# Replacing side chains in an antibody against a colicin immunity protein

Target, a colicin immunity protein from Pseudomonadota: MNIDHQRRYESPDDFFVLGGSVVMKVSADPAIAICVAAAEHGLVVARIEGGIWHNSGFEARLDCIWDGVDPPVDRRTTEQNNCAAADFVRSERKLHDAFVITAPPMAGWCSSYKPRKQ

Starting antibody Fv, numbered sequentially along each chain: VH: QVQLVQSGAEVKKPGASVKVSCKASGYYFLLRSMHWVRQAPGQGLEWMGRILGLTGATKYAPRLQDRVTMTRDTSTSTVYMELSSLRSEDTAVYYCAREQNNNFDYWGQGTTVTVSS VL: DVVMTQSPLSLPVTLGQPASISCKSSQSVVKSSGKTLLNWFQQRPGQSPRRLIYEASNRDSGVPDRFSGSGSGTDFTLKISRVEAEDVGVYYCMQSLQYPYTFGQGTRLEIK

All structures and binding outcomes here are computed predictions, and none is measured.

## VH Arg30 and VH Val102

Problem. Say whether arginine in place of VH Leu30, with valine in place of VH Asn102, hurts or helps predicted binding.

Solution. It hurts, so the starting design remains the parent sequence. VH Leu30 rests against target Pro115, whereas arginine finds no lasting partner. VH position 102 only grazes target Leu62 and Ile65 either way. The lost hydrophobic contact is a plausible cause, though neither replacement is tested alone.

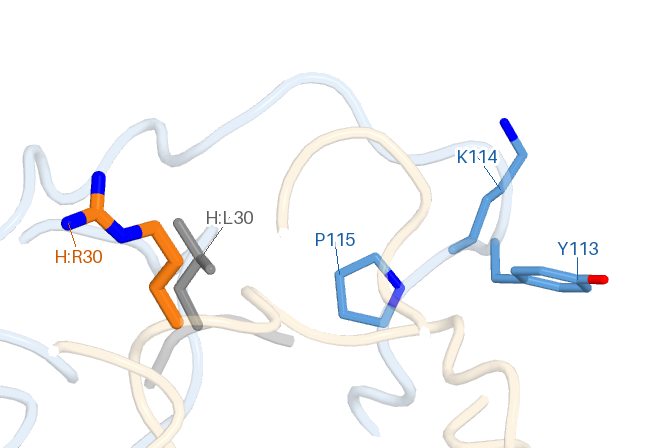
Arginine in place of VH Leu30 near target Tyr113, Lys114 and Pro115, with the old side chain gray, the new orange and the target blue. In every panel, a dashed line is a polar contact in that particular model; some don't hold up in repeat predictions, and the text doesn't count them.

## VH Tyr98 and VL Met98

Problem. Does tyrosine in place of VH Arg98, with methionine in place of VL Gln98, improve predicted binding?

Solution. No, this candidate is predicted to bind worse. VH Arg98 forms a salt bridge with target Asp70, which neutral tyrosine cannot do. VL position 98 stays marginal beside target Leu62. Some packing appears elsewhere, but VH Tyr28 loses its hydrogen bond to the backbone of target Trp109. The lost polar interactions probably outweigh the gains.

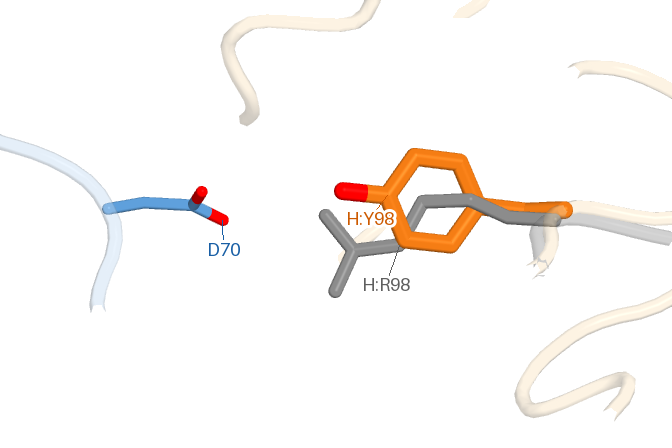
Tyrosine in place of VH Arg98, beside target Asp70.

## VH Lys32 and VL Gly33

Problem. What is the predicted binding outcome of lysine in place of VH Arg32 and glycine in place of VL Ser33?

Solution. A large reduction, and the antibody cannot be placed reliably. VH Arg32 forms salt bridges with target Asp67 and Asp70 and hydrogen bonds to the target backbone at Ala46 and Gly68, while VL Ser33 merely brushes target Glu92. Lysine keeps the charge but lacks arginine's flat array of hydrogen bond donors, which this site may need.

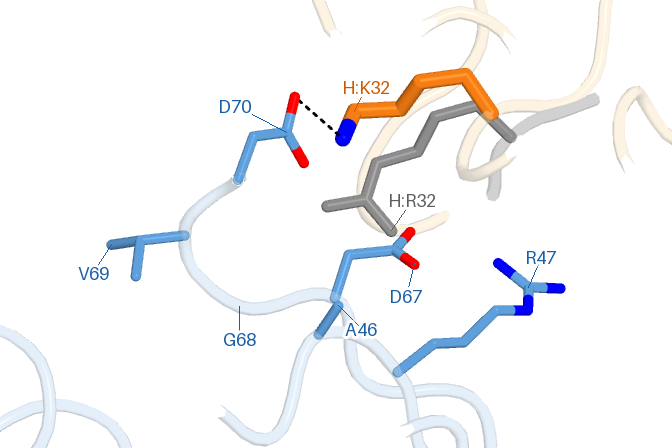
Lysine in place of VH Arg32, with target Ala46, Asp67, Gly68 and Asp70.

## VH Arg31 and VL Leu99

Problem. Say whether arginine in place of VH Leu31, with leucine in place of VL Tyr99, hurts or helps predicted binding.

Solution. It hurts greatly, and the new contacts are too uncertain to read. VH Leu31 nestles among target Ala46, Pro71 and Trp109, a nonpolar patch probably unsuited to a charge. VL Tyr99 lies against target Leu62, so losing its ring could also matter.

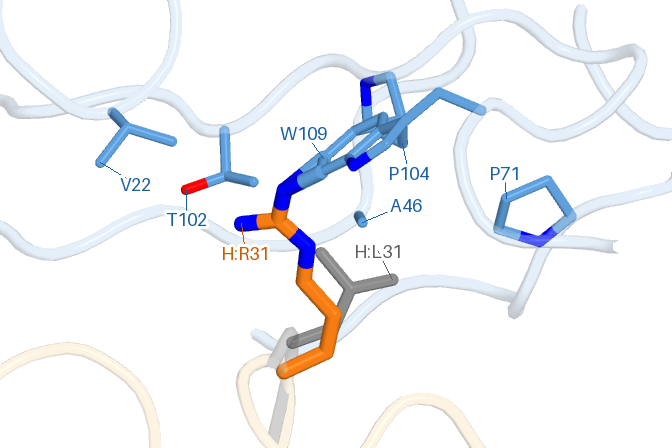
Arginine in place of VH Leu31, with target Ala46, Pro71 and Trp109.

## VH Lys32 and VL Leu99

Problem. Does lysine in place of VH Arg32, with leucine in place of VL Tyr99, strengthen predicted binding?

Solution. No, predicted binding is far worse, with no dependable arrangement of the complex. The pair alters both the network around target Asp67 and Asp70 and the ring against target Leu62. Each replacement has already accompanied a large loss, so their effects remain inseparable.

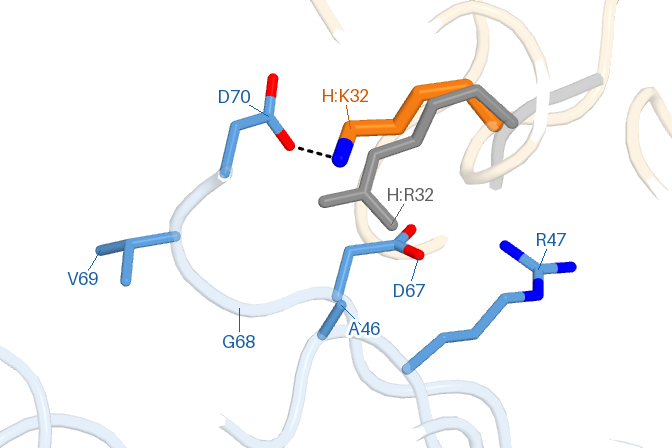
Lysine in place of VH Arg32, near target Asp67 through Asp70.

## VH Tyr32 and VH Glu102

Problem. What happens to predicted binding with tyrosine in place of VH Arg32 and glutamate in place of VH Asn102?

Solution. A large reduction, leaving the antibody's position uncertain. Tyrosine cannot reproduce arginine's salt bridges to target Asp67 and Asp70. Glutamate replaces a residue that hardly meets target Leu62 and Ile65, but adds negative charge near an acidic surface. Both may contribute.

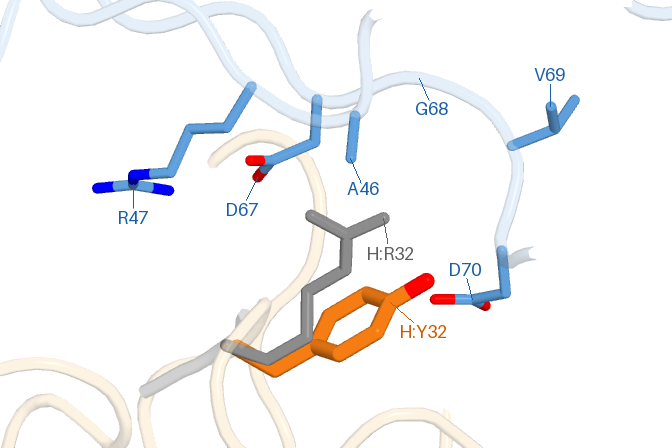
Tyrosine in place of VH Arg32, overlaid on the parent's pose, with target Asp67 and Asp70.

## VH Ser32 and VH Asp101

Problem. Say whether serine in place of VH Arg32, with aspartate in place of VH Asn101, hurts or helps predicted binding.

Solution. It hurts severely, and no trustworthy complex emerges. Serine is short and uncharged, a poor substitute in arginine's network. VH Asn101 hydrogen bonds with target Asp67, which would probably repel an aspartate.

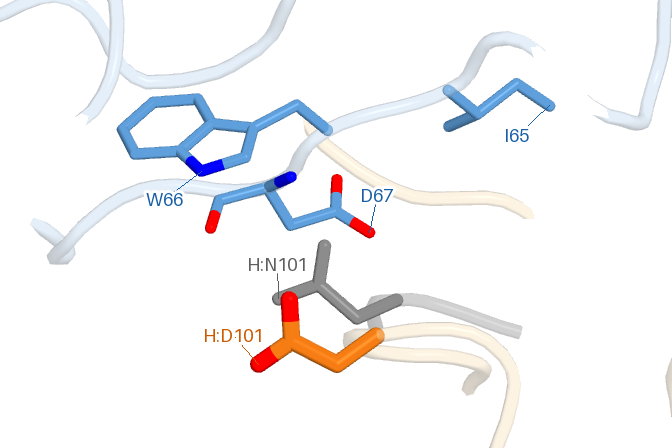
Aspartate in place of VH Asn101, with target Ile65, Trp66 and Asp67.

## VH Ser32 and VL Val98

Problem. Does serine in place of VH Arg32, with valine in place of VL Gln98, improve predicted binding?

Solution. No, predicted binding falls steeply, and the docking is unresolved. VL Gln98 only skims target Leu62, so losing the arginine's hold on target Asp67 and Asp70 is the likelier explanation.

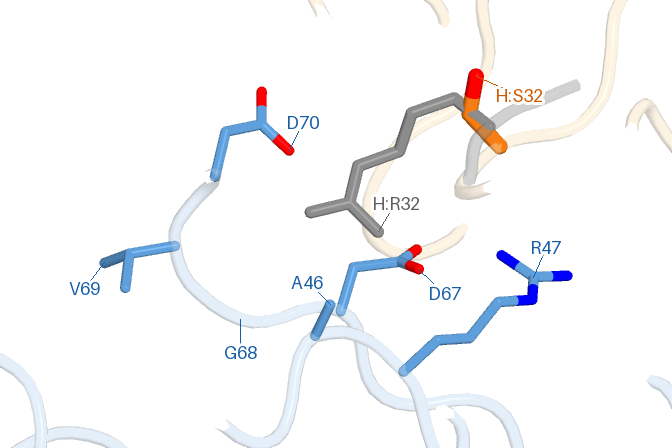
Serine in place of VH Arg32, with target Ala46, Asp67 and Asp70.

## VH Met30 and VH Lys100

Problem. What is the predicted binding outcome of methionine in place of VH Leu30 and lysine in place of VH Gln100?

Solution. An improvement, and this candidate becomes the parent sequence. Lysine preserves glutamine's packing against target Asp67 and its hydrogen bond to the backbone of target Gly68, while adding a salt bridge to target Asp70. VH Arg32 gains a hydrogen bond to the backbone of target Val69. Methionine trades contact with target Pro115 for a light touch on target Tyr113, and VH Leu54 also leaves that proline. The added charge pairing seems the best explanation, though methionine may share the credit.

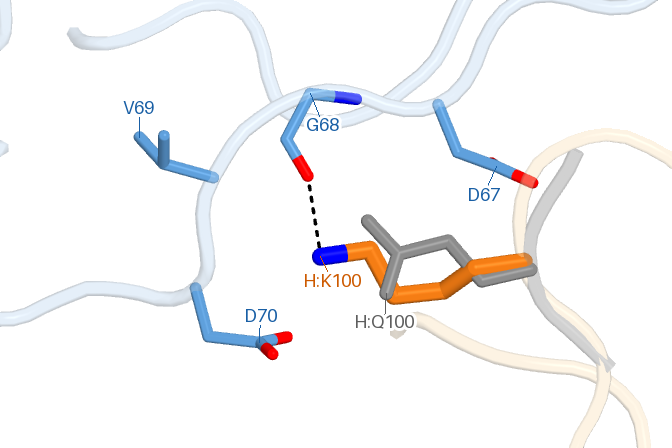
Lysine in place of VH Gln100, with target Asp67 through Asp70.

## VH Asp28 and VH Asp99

Problem. Say whether aspartate in place of both VH Tyr28 and VH Glu99 hurts or helps predicted binding.

Solution. It helps, and both replacements join the parent sequence. VH Tyr28 lies against target Pro71, Gly108 and Trp109 and hydrogen bonds to the tryptophan's backbone, whereas aspartate scarcely reaches that tryptophan. VH position 99 stays at the fringe of target Asp67. These contacts do not explain the gain.

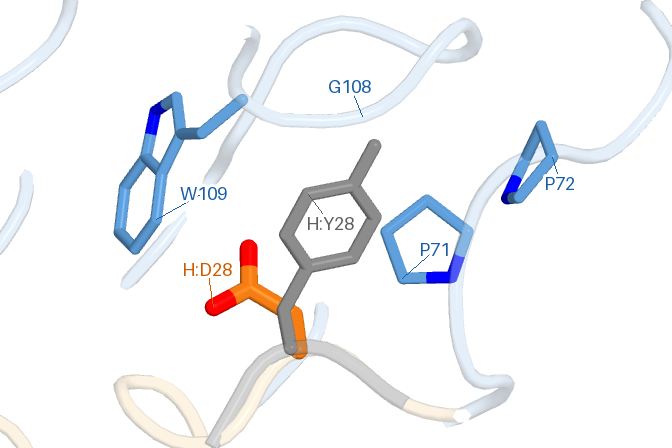
Aspartate in place of VH Tyr28, with target Pro71, Gly108 and Trp109.

## VH Phe101 and VL Glu32

Problem. Does phenylalanine in place of VH Asn101, with glutamate in place of VL Ser32, strengthen predicted binding?

Solution. No, predicted binding is far worse, and the antibody shifts. Phenylalanine still meets target Asp67 and bonds to it through its own backbone, but asparagine's hydrogen bond to the target backbone disappears. VL position 32 stays against target Leu95. The missing bond, the ring's bulk or the added negative charge could be responsible.

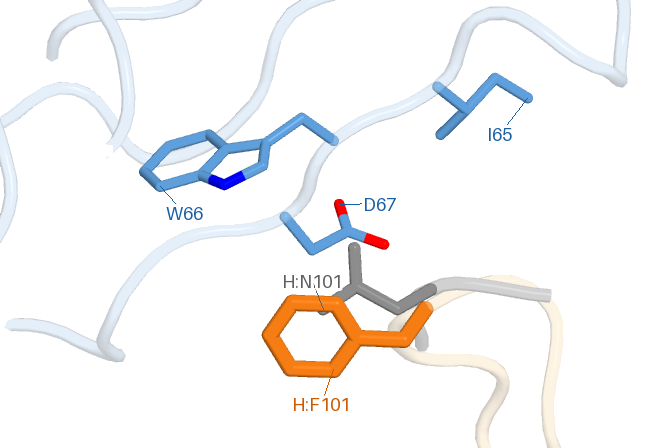
Phenylalanine in place of VH Asn101, with target Ile65, Trp66 and Asp67.

## VH Met31 and VH Asp32

Problem. What happens to predicted binding with methionine in place of VH Leu31 and aspartate in place of VH Arg32?

Solution. A large reduction, with no credible placement on the target. Aspartate reverses the charge facing target Asp67 and Asp70, probably turning attraction into repulsion. Methionine may also disturb leucine's fit against target Ala46, Pro71, Pro104 and Trp109.

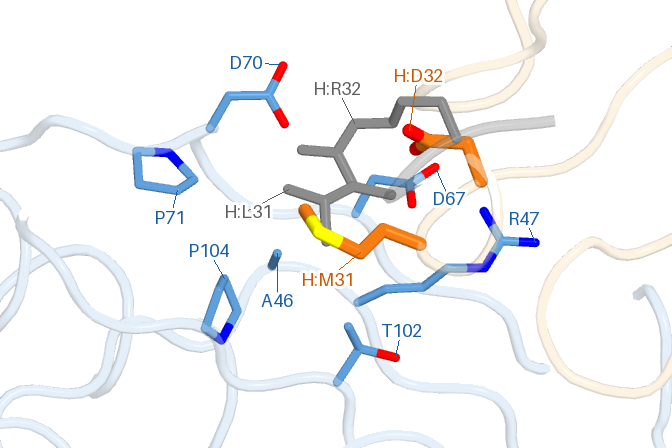
Methionine in place of VH Leu31 and aspartate in place of VH Arg32, with target Asp67, Asp70 and Pro71.

## VH Tyr31 and VH Gly102

Problem. Say whether tyrosine in place of VH Leu31, with glycine in place of VH Asn102, hurts or helps predicted binding.

Solution. It hurts. Tyrosine keeps target Trp109 but exchanges target Ala46, Pro71 and Pro104 for Val22 and Thr102. Glycine loses the hydrogen bond that VH Asn102 makes in this parent to the backbone of target Leu62. The antibody moves, gaining some packing while VL Lys31 releases target Asp63. An oversized ring or a loosened loop may be the cause.

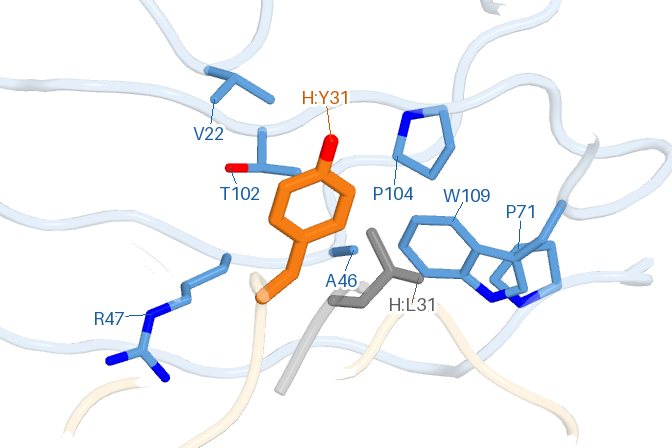
Tyrosine in place of VH Leu31, with target Val22, Thr102 and Trp109.

## VH Tyr28 and VH Leu30

Problem. Does tyrosine in place of VH Asp28, with leucine in place of VH Met30, improve predicted binding?

Solution. No, restoring these starting residues lowers predicted binding. Tyrosine recovers its earlier contacts. Leucine meets target Trp109 as well as Pro115, which methionine also contacts in this parent. VH Arg32, however, loses its bond to the backbone of target Val69. At least one of VH Asp28 and Met30 appears useful, perhaps by positioning the loop carrying that arginine.

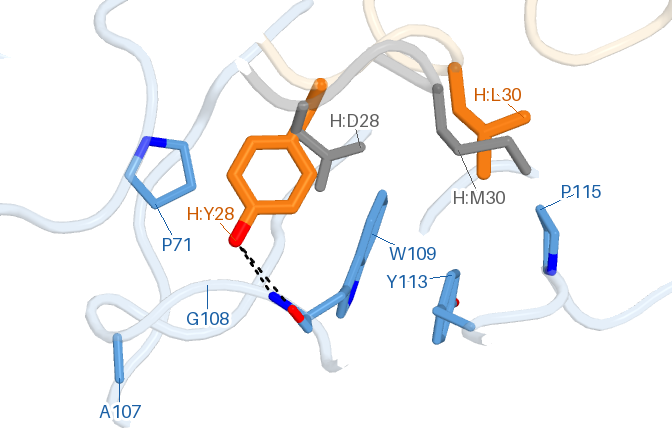
Tyrosine in place of VH Asp28 and leucine in place of VH Met30, with target Pro71, Trp109 and Pro115.

## VH Leu99 and VL Phe101

Problem. What is the predicted binding outcome of leucine in place of VH Asp99 and phenylalanine in place of VL Tyr101?

Solution. A reduction. VH position 99 remains peripheral to target Asp67, phenylalanine rests more fully than tyrosine on target Leu62, and VL Leu97 settles against target Asp63. The added packing leaves the loss unexplained.

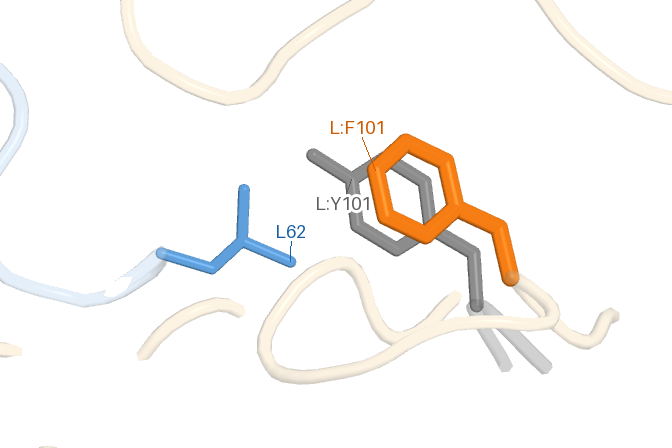
Phenylalanine in place of VL Tyr101, beside target Leu62.

## VH Leu99 and VL His97

Problem. Say whether leucine in place of VH Asp99, with histidine in place of VL Leu97, hurts or helps predicted binding.

Solution. It hurts greatly. VH position 99 still only grazes target Asp67, and histidine keeps a faint contact with target Leu62 but not Asp63. VL Lys31 loses its salt bridge to target Glu92, suggesting an indirect cost. VH Leu99 recurs from the preceding candidate and may also contribute.

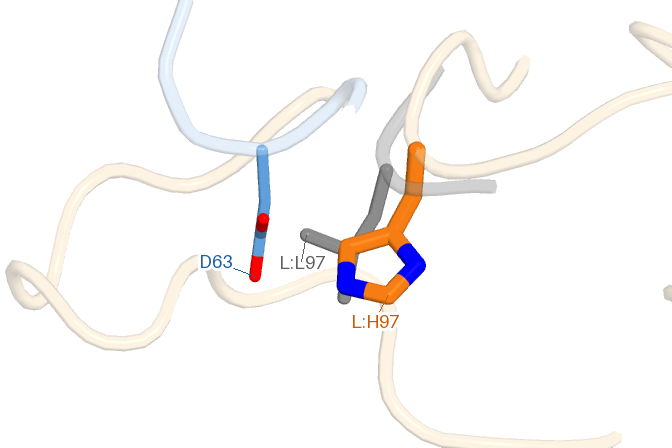
Histidine in place of VL Leu97, beside target Asp63.

## The design with VH Asp28, Met30, Asp99 and Lys100

The best design carries aspartate in place of VH Tyr28, methionine in place of VH Leu30, aspartate in place of VH Glu99 and lysine in place of VH Gln100. It is predicted to bind far better than the start, with a confidently modelled interface.

Its sequence: VH: QVQLVQSGAEVKKPGASVKVSCKASGYDFMLRSMHWVRQAPGQGLEWMGRILGLTGATKYAPRLQDRVTMTRDTSTSTVYMELSSLRSEDTAVYYCARDKNNNFDYWGQGTTVTVSS VL: DVVMTQSPLSLPVTLGQPASISCKSSQSVVKSSGKTLLNWFQQRPGQSPRRLIYEASNRDSGVPDRFSGSGSGTDFTLKISRVEAEDVGVYYCMQSLQYPYTFGQGTRLEIK

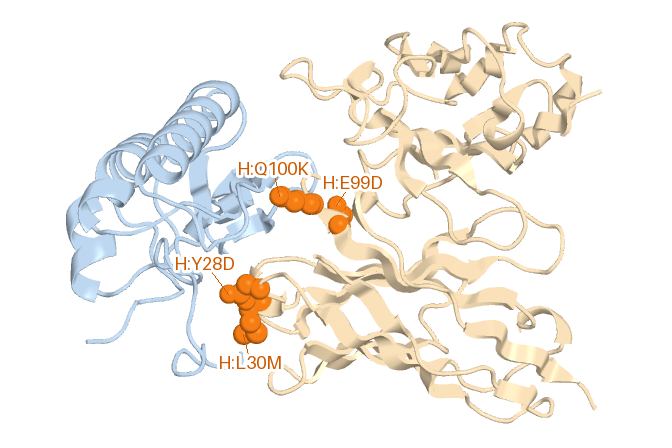
The whole final complex, target pale blue and antibody pale orange, with side chains that differ from the start as orange spheres.

## What this target wants

The predictions favor positive side chains around target Asp67 and Asp70, supplied by VH Arg32, Arg98 and Lys100. They also favor hydrogen bonds to the target's backbone, from VH Arg32 and Lys100 and from the compact, polar VH Asn101 and Asn102.

Nearby, moderately sized hydrophobic residues appear to fit: VH Leu31 against target Ala46, Pro71, Pro104 and Trp109, and VH Met30 and Leu54 against target Pro115. VL Tyr99 sets a ring against target Leu62, while VL Lys31 brings positive charge to target Asp63 and Glu92. The small VL Ser32 and Ser33 meet target Leu95 and Glu92, respectively. Aspartates at VH 28 and 99 are favored as a pair despite little direct contact.

Because replacements come in pairs, individual preferences remain inferences. The strongest warning is against replacing VH Arg32, since every candidate lacking it, even with lysine, is predicted to bind far worse. The predictions also discourage removing the charge at VH 98, placing a charge or large ring at VH 31, an acid or ring at VH 101, or leucine at VH 99, and trading salt bridges or hydrogen bonds for extra packing.